The starting design was an 80-residue helical minibinder that laid its third and fourth helices against a largely helical face of its target, a carrier domain-containing protein from Streptomyces. All structures and effects on binding described here came from computational prediction, and none was tested at the bench.

Target sequence: MNEQESVAREMTAIWCEVLDLGADEMDPDESLFEVGGTSLQAVKLMTRIQEAFGVELELTVVFAEGSVARLTELVEADLLAELDALEPAEVERLLREEAQNG

Starting binder sequence: SRAAAIRIMAGIRPEQLKIAIDEMEEMDDSPELRILLDYARRFYERMDEEGEPLTDDELLLLYYFFRDYDPDLFYFVFFS

This is the structural model for those sequences.
């Protein structure tokens, strides 16, 4: 399935909600301070992203690399790294549970 | 912003940073401000305890933090 589109879609929603932007106003390559974002909004982005995806994200990263596109890539990389750390038997068990009931 | 980053790296002093953090803790108790102050305090402790310079990204965070909250504290921390 297309999990990359799912992370990007959710990241876009978080970004636009925190920055009070309409979807028409969002450019996925535009950084936080290029759109006039504040340090408080950077903190809100960090906490909302960590809550939404269950990842750890440093505030300095939000300031330095904080665009929808870049944050999506960082979250996807972190989630893939978590899957790679699981033993193959654990991955198979989780996939079987998903197929049975989700 | 590259020239600003170079200037930020050259100008910060731990004593001024600590004074600014202490003063801002009295101004606002929002959850977001507390997170920012926690980061700033960790940066101060590393500078003060280990004598290590902050990274460019850490300095940019402090730059925007103080610029957004108090231009006088911003000037105090980065230019005095």
């Amino acid at each position: 399935m297309n999990e990359q589109e799912s992370v990007a879609r959710e990241m876009t929603a978080i970004w636009c909600e925190v920055l009070d932007l309409g979807a028409d106003e969002m450019d996925p390559d535009e950084s936080l301070f290029e759109v006039g974002g504040t340090s408080l909004q950077a903190v809100k982005l960090m906490t909302r992203i960590q809550e939404a995806f269950g990842v750890e994200l440093e505030l300095t990263v939000v300031f330095a690399e904080g665009s929808v596109a870049r944050l999506t890539e960082l979250v996807e990389a972190d989630l893939l790294a978590e899957l790679d750390a699981l033993e193959p038997a654990e991955v198979e068990r989780l996939l079987r549970e998903e197929a049975q009931n989700g | 912003s590259r020239a600003a980053a170079i200037r930020i790296m050259a100008g910060i002093r731990p004593e001024q940073l600590k004074i600014a953090i202490d003063e801002m803790e009295e101004m606002d108790d929002s959850p977001e401000l507390r997170i920012l102050l926690d980061y700033a305090r960790r940066f101060y402790e590393r500078m003060d305890e280990e004598g290590e310079p902050l990274t460019d990204d850490e300095l940019l965070l402090l730059y925007y933090f103080f610029r957004d909250y108090d231009p006088d504290l911003f000037y105090f921390v980065f230019f005095s």

From the binder's third helix, Glu32 lay against target Leu40, Val43 and Lys44, Ile35 against Val43, and Leu36 against Ser39 and Val43. Binder Tyr39 rested on target Leu59 and hydrogen-bonded to its backbone and to target Glu58. From the fourth helix, Asp57 met target Ala64, Leu61 sat among target Leu59, Thr60 and Phe63, and Tyr64 leaned on target Phe33 and Phe63. Binder Asp68 lay beside target Thr38 and hydrogen-bonded to both the backbone and side chain of Ser39, while binder Tyr69 covered target Leu40. Each variant was built on, and compared with, the best design so far, called the parent sequence.

The first variant changed binder Leu33 to Ala and Leu60 to Asn, and was a better predicted binder. Position 33, in the third helix, only grazed target Leu40 with either side chain. In the fourth helix, Leu60 had made no lasting contact, whereas Asn60 hydrogen-bonded to the backbone of target Phe63. Binder Phe43 also reached target Thr60, and Asp57 left target Ala64. An amide pairing with exposed backbone was a plausible source of the gain, although the mutations were not separated. Both entered the parent sequence.

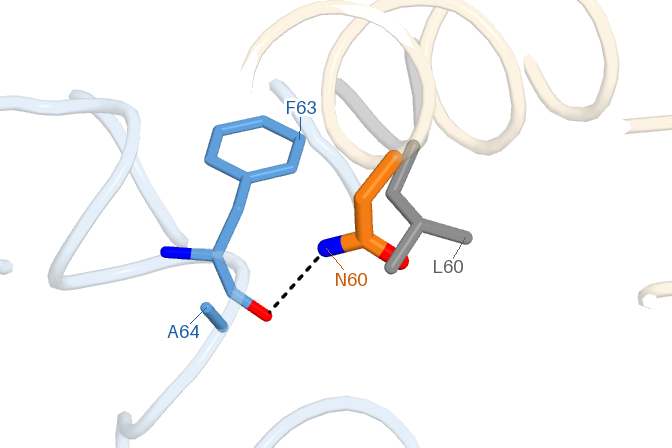
Binder Leu60 to Asn beside target Phe63 and Ala64, with the old side chain in gray, the new one in orange and target residues in blue. Only one of the repeated predictions is pictured each time, with dashes for its possible hydrogen bonds; only those that persist from model to model count as bonds in the text.

With Asp70 to Val, in the loop after the fourth helix, the design was expected to be a stronger binder. Neither side chain had a steady contact with the target. Elsewhere, binder Glu32 lost touch with target Leu40, binder Leu36 with target Phe63, and binder Phe43 with target Thr60, so the contacts did not explain the improvement. Val70 was carried forward.

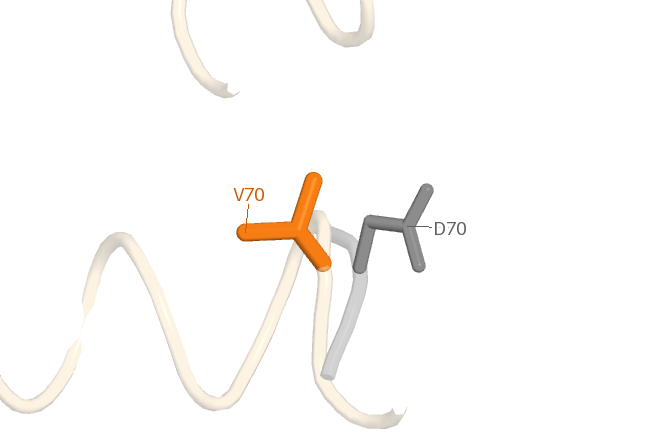
Binder Asp70 to Val, with no target residue near enough to be drawn.

Phe65 to Ser, in the fourth helix, gave a poorer predicted binder. The phenylalanine had only brushed target Ser39, and the serine brushed Ser39 and Phe63. With so little changing across the interface, the ring may have mattered more for supporting the binder's own helices, a job that a small polar side chain would do badly. Phe65 stayed.

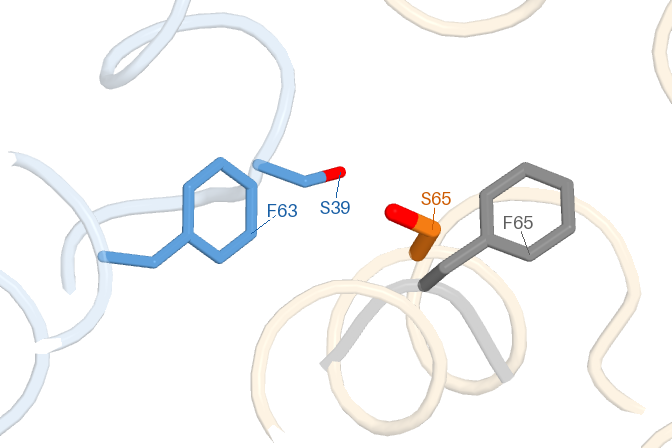
Binder Phe65 to Ser near target Ser39 and Phe63.

The variant carrying Leu61 to Asp was expected to be a much weaker binder. Leucine had nestled against target Leu59, Thr60 and Phe63, and with aspartate the binder could no longer be placed reliably. Burying a carboxylate in this mostly nonpolar patch would strip it of water without supplying a countercharge, which probably accounted for the loss. The parent sequence kept its leucine.

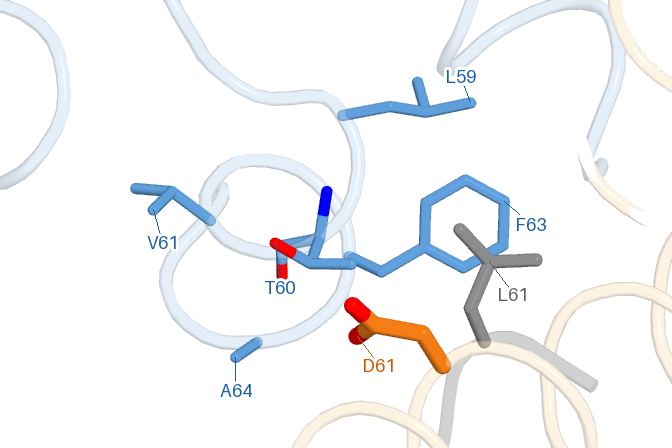
Binder Leu61 to Asp, laid onto the earlier design's pose, with target Leu59, Thr60, Val61, Phe63 and Ala64.

Combining Asp28 to Phe with Asn60 to Met produced a far poorer predicted binder. In the parent sequence, loop residue Asp28 lightly touched target Leu40, and Asn60 now only skimmed target Phe63 and Ala64. Neither replacement found a steady partner. New contacts did appear, from binder Ile35 to target Met46, Asp57 to target Ala64, and Tyr69 to the backbone of target Leu40, but they did not compensate. Larger nonpolar side chains at the rim seemed to have nowhere to settle, though either mutation could have caused the decline. Both were dropped.

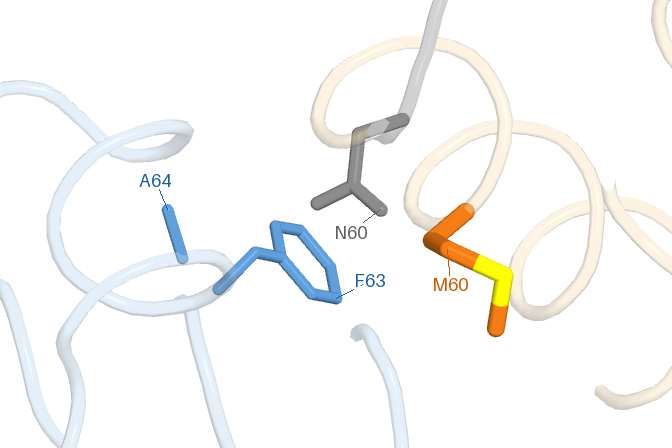
Binder Asn60 to Met next to target Phe63 and Ala64.

Next came Ala20 to Leu, Glu45 to Arg and Phe76 to Glu, which together were expected to make a weaker binder. These positions, in the second, third and fifth helices, had no steady target contact before or after. The interface nevertheless shifted: binder Ile35, Leu36 and Phe65 gained contact with target Met46, Leu40 and Ser39, respectively, while Tyr69 came off target Leu40. Any effect was presumably transmitted through the binder's fold, and the set was not kept.

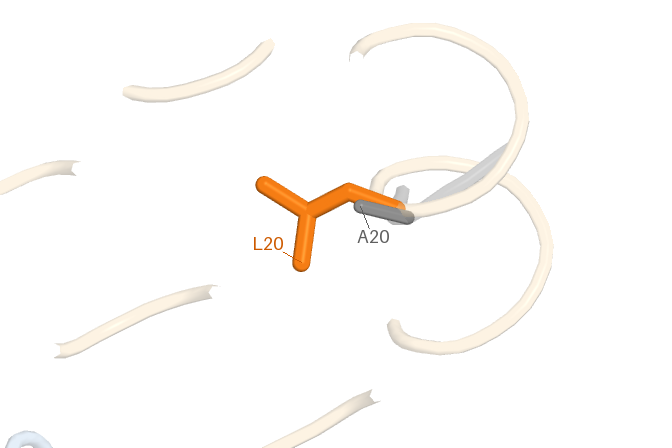
Binder Ala20 to Leu, with no target residue within drawing range.

On its own, Phe76 to Glu left predicted binding about the same. Neither the ring nor the carboxylate engaged the target. This suggested that the previous decline involved Leu20, Arg45 or the combination, and the parent sequence was unchanged.

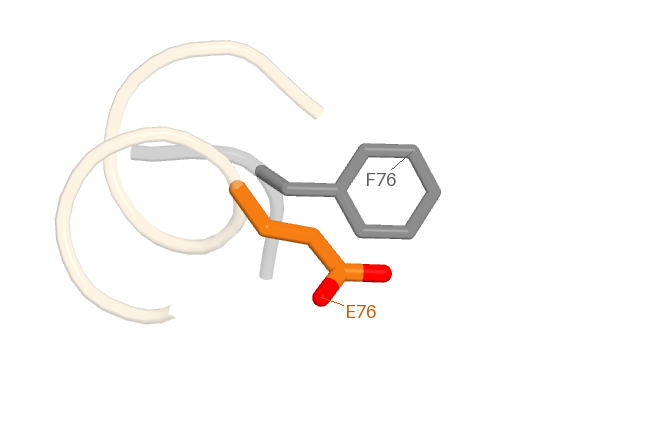
Binder Phe76 to Glu, too far from the target for any of its residues to be shown.

Reversing a charge in the third helix, Glu32 to Lys, made a much poorer predicted binder. Glutamate had lain against target Val43 and Lys44, whereas the lysine variant had no dependable position on the target. Although no salt bridge had been seen, an acid beside Lys44 would be electrostatically comfortable, and a second positive charge would probably be repelled. Glu32 was retained.

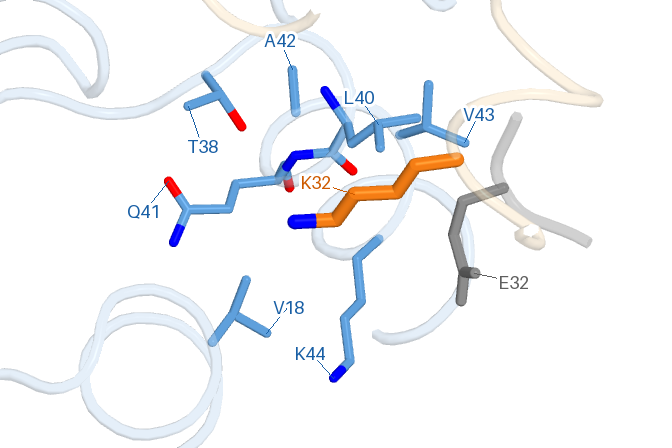
Binder Glu32 to Lys, superimposed on the earlier design's pose, with target residues including Leu40, Val43 and Lys44.

A variant with Ile19 to Leu, Tyr39 to Leu and Glu45 to Arg was expected to bind about as well as the parent sequence. Positions 19 and 45 remained clear of the target. Tyr39 had by now lost its starting hydrogen bonds and simply rested on target Leu59, as did the leucine that replaced it. A nonpolar side chain thus appeared sufficient there, but none of these mutations was adopted at this point.

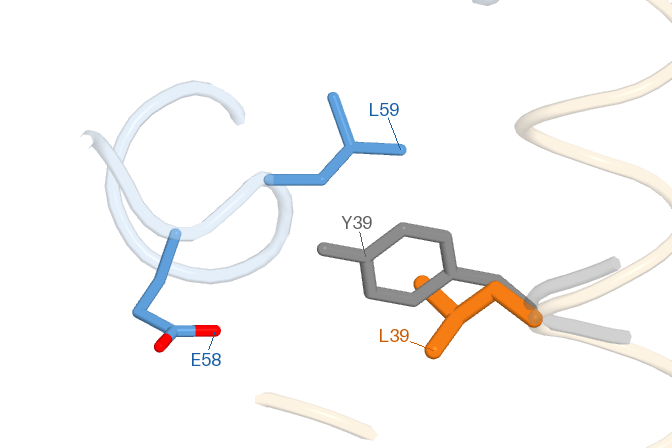
Binder Tyr39 to Leu beside target Glu58 and Leu59.

Ile19 to Leu alone also made no appreciable difference to predicted binding. It exchanged similar hydrophobic side chains in the second helix, and neither touched the target steadily. Ile19 remained.

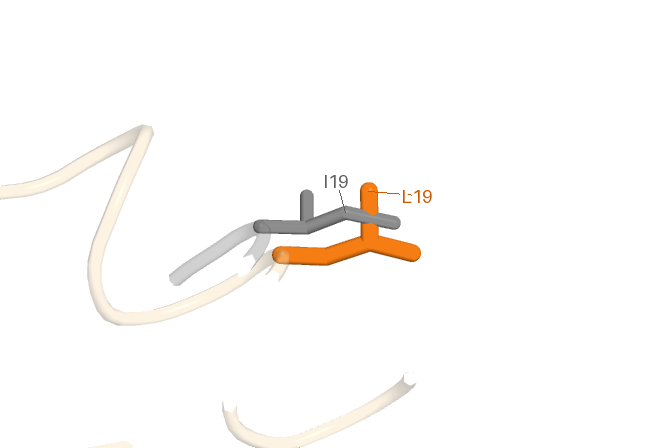
Binder Ile19 to Leu, with no target residue close enough to appear.

When Tyr39 to Leu was paired with Phe65 to Ser, the result was expected to be a far weaker binder. In the parent sequence, Tyr39 had lain on target Leu59 and Phe65 had grazed target Ser39, but the variant's placement was too uncertain to assign contacts. Ser65 had already been unfavorable alone, while Leu39 had been tolerated in other company. Removing both rings may have left the third and fourth helices too poorly supported. The pair was discarded.

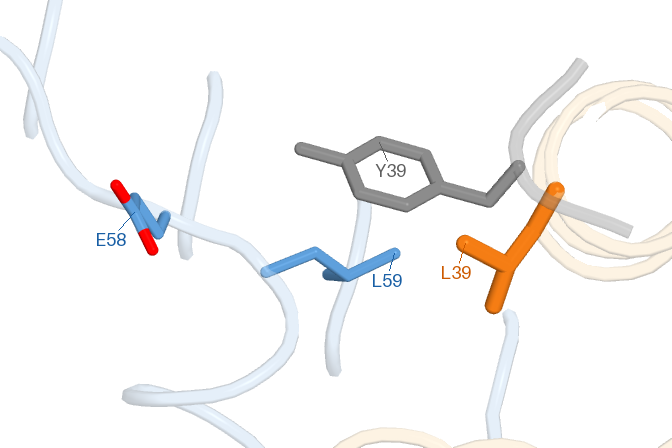
Binder Tyr39 to Leu, overlaid on the earlier design's pose, with target Glu58 and Leu59.

Arg7 to Glu, Tyr39 to Leu and Tyr69 to Ala together yielded a better predicted binder. Position 7, in the first helix, was away from the target in both forms, and Leu39 preserved the contact with target Leu59. Ala69 gave up the tyrosine's contact with target Leu40, while binder Asp28 settled against that residue. Removing the bulky ring may have let the loop approach, and Glu7 may have acted through the binder's own charge balance, but no mutation could be credited individually. All three joined the parent sequence.

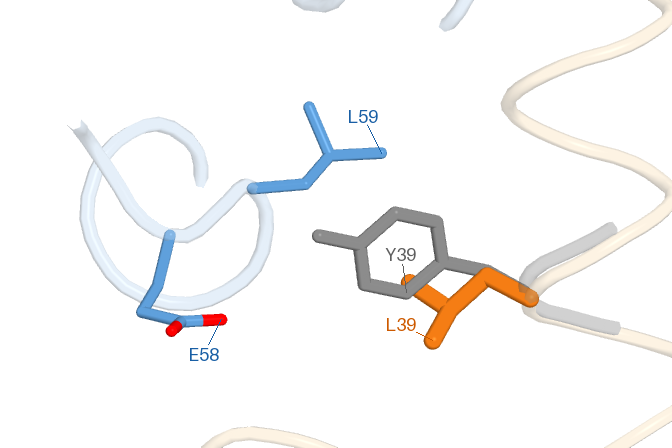
Binder Tyr39 to Leu, shown with target Glu58 and Leu59.

Two fourth-helix mutations, Glu58 to Thr and Leu61 to Val, gave a poorer predicted binder. Binder Glu58 had just reached target Thr60, and threonine made no steady contact. Val61 still met target Thr60 and Phe63 but fell short of Leu59, which binder Leu39 lost as well, while Asp57 picked up target Thr60. Uncovering Leu59 was a reasonable explanation, although both new residues are also beta-branched and less suited to a helix. Neither was kept.

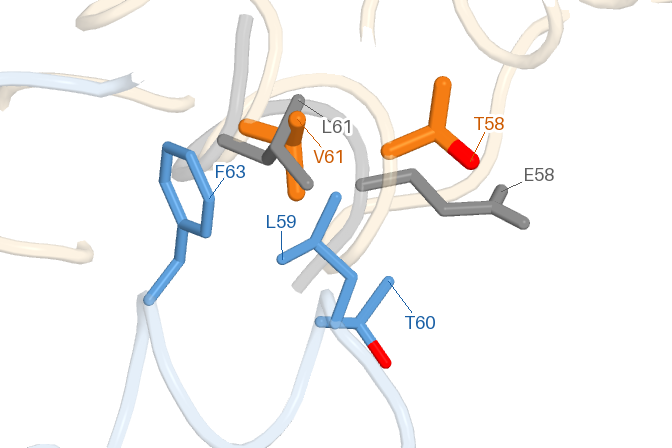
Binder Leu61 to Val and Glu58 to Thr, with target Leu59, Thr60 and Phe63.

After Ile35 to Leu, predicted binding was essentially unchanged. Both side chains reached from the third helix to target Val43, suggesting that this contact needed nonpolar bulk without a particular branching pattern. The parent sequence kept Ile35.

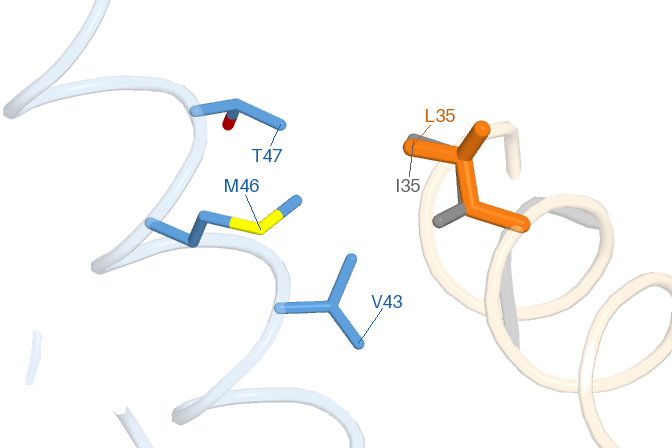
Binder Ile35 to Leu facing target Val43, Met46 and Thr47.

Removing a hydroxyl with Tyr64 to Phe was expected to make the design a weaker binder. The ring still lay against target Phe33 and Phe63, but a hydrogen bond from the binder's backbone at this position to target Ser39 disappeared. Since that bond did not use the hydroxyl, the effect was probably indirect, perhaps a small change in how the fourth helix sat. Tyr64 stayed.

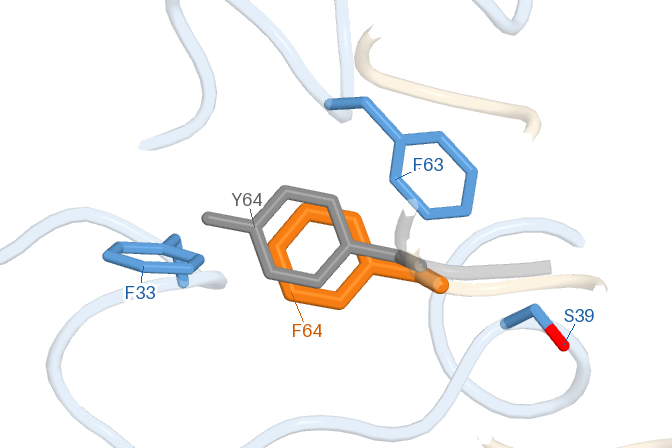
Binder Tyr64 to Phe among target Phe33, Ser39 and Phe63.

Asn60 to Leu together with Tyr64 to Phe made a far poorer predicted binder. Leu60 touched target Phe33 but lost the asparagine's hydrogen bond to the backbone of Phe63. Phe64 added target Leu32 to its aromatic partners and again lacked the bond to Ser39. Elsewhere, binder Arg2 hydrogen-bonded to the backbone of target Ala64, Asp57 touched that residue, and binder Tyr63 met target Phe33. The decline exceeded that for Phe64 alone, implying that Asn60 was worth more than the added nonpolar contact. Both mutations were rejected.

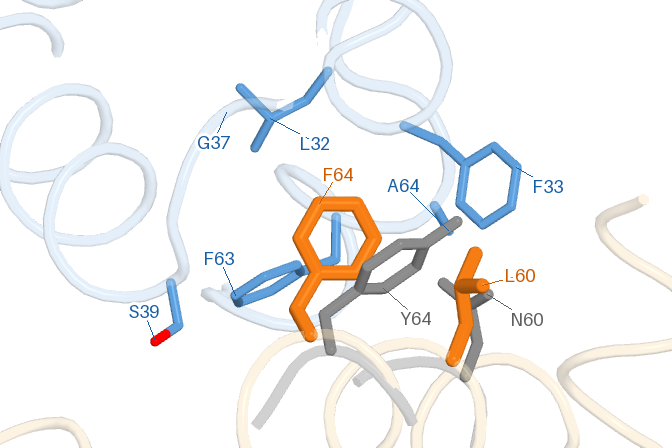
Binder Tyr64 to Phe and Asn60 to Leu, with target residues including Leu32, Phe33, Ser39 and Phe63.

Leu36 to Ile, in the third helix, was neither a better nor a poorer predicted binder. Leucine had touched target Ser39 and Val43, whereas isoleucine touched Val43, Leu59 and Phe63, and binder Glu32 regained target Leu40. Either aliphatic shape apparently suited this hydrophobic surface, and Leu36 was left in place.

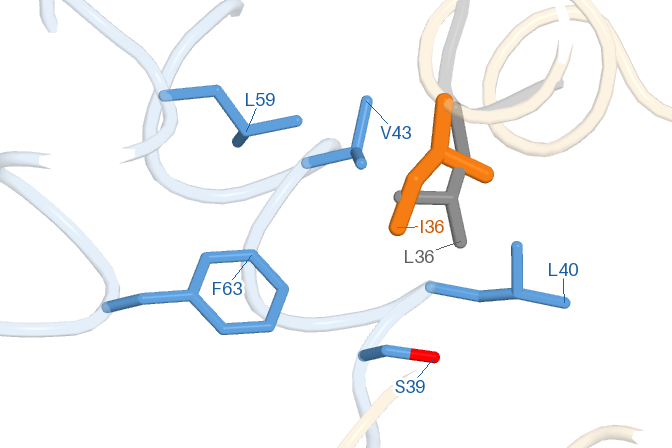
Binder Leu36 to Ile with target Ser39, Leu40, Val43, Leu59 and Phe63.

The combination of Phe43 to Leu, Glu58 to Asp and Asp68 to Ala was expected to be a much weaker binder. Binder Phe43 and Glu58 had only skimmed target Thr60, but Asp68 had lain against target Thr38 and hydrogen-bonded to the backbone and side chain of Ser39. The variant could not be positioned with any certainty. Alanine cannot replace a carboxylate's hydrogen bonds, making Asp68 the likeliest source of the loss, though it was never changed alone. None of the three was kept.

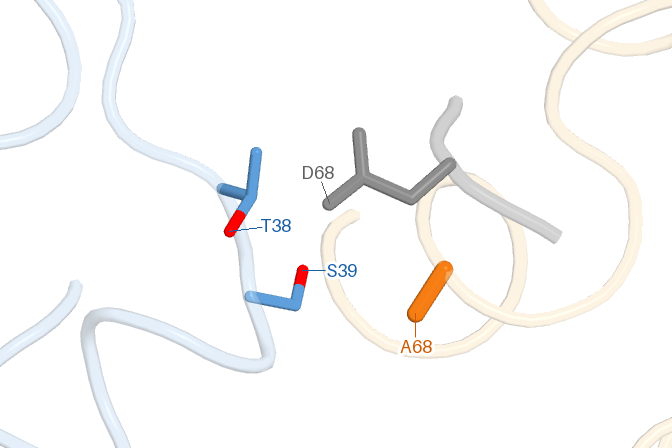
Binder Asp68 to Ala beside target Thr38 and Ser39.

The best design overall was therefore the parent sequence carrying Arg7 to Glu, Leu33 to Ala, Tyr39 to Leu, Leu60 to Asn, Tyr69 to Ala and Asp70 to Val. It was a far better predicted binder than the starting design, with a confidently modelled interface.

Final binder sequence: SRAAAIEIMAGIRPEQLKIAIDEMEEMDDSPEARILLDLARRFYERMDEEGEPLTDDELNLLYYFFRDAVPDLFYFVFFS

In this complex, binder Met24 and Asp28 covered target Leu40. The backbones of binder Tyr64 and Phe65 joined Asp68 in hydrogen-bonding to target Ser39, and binder Arg67 bonded to the backbone of target Gly37.

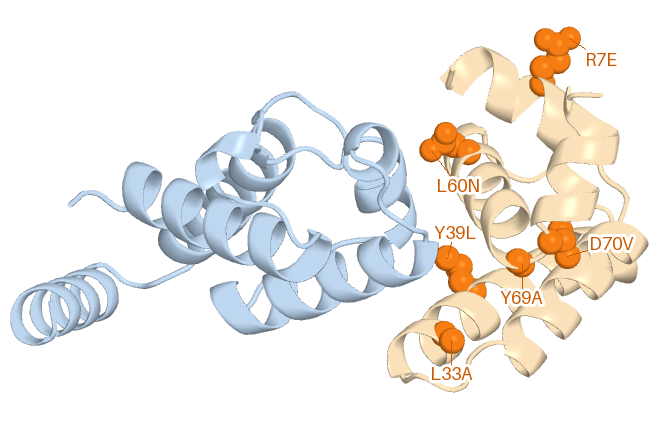
The whole final complex, with the target in pale blue, the binder in pale orange and side chains that differ from the start as orange spheres.

For this target, the predictions favored a hydrophobic center bordered by specific polar contacts. The center called for leucine at binder position 61, against target Leu59, Thr60 and Phe63, and tyrosine at 64, against target Phe33 and Phe63. Either leucine or isoleucine served at 35 and 36 over target Val43, and either leucine or tyrosine at 39 over target Leu59. At the border, the favored designs had glutamate at 32 near target Lys44, asparagine at 60 for the backbone of target Phe63, and aspartate at 68 for target Ser39, though the evidence for the last two came from combined mutations. They also kept phenylalanine at 65 and had valine at 70, for reasons the contacts left unclear. The predictions argued against a charge at 61, lysine at 32, serine at 65 and phenylalanine at 64 and, less directly, against shortening 61 or replacing the polar side chains at 60 and 68 with nonpolar ones.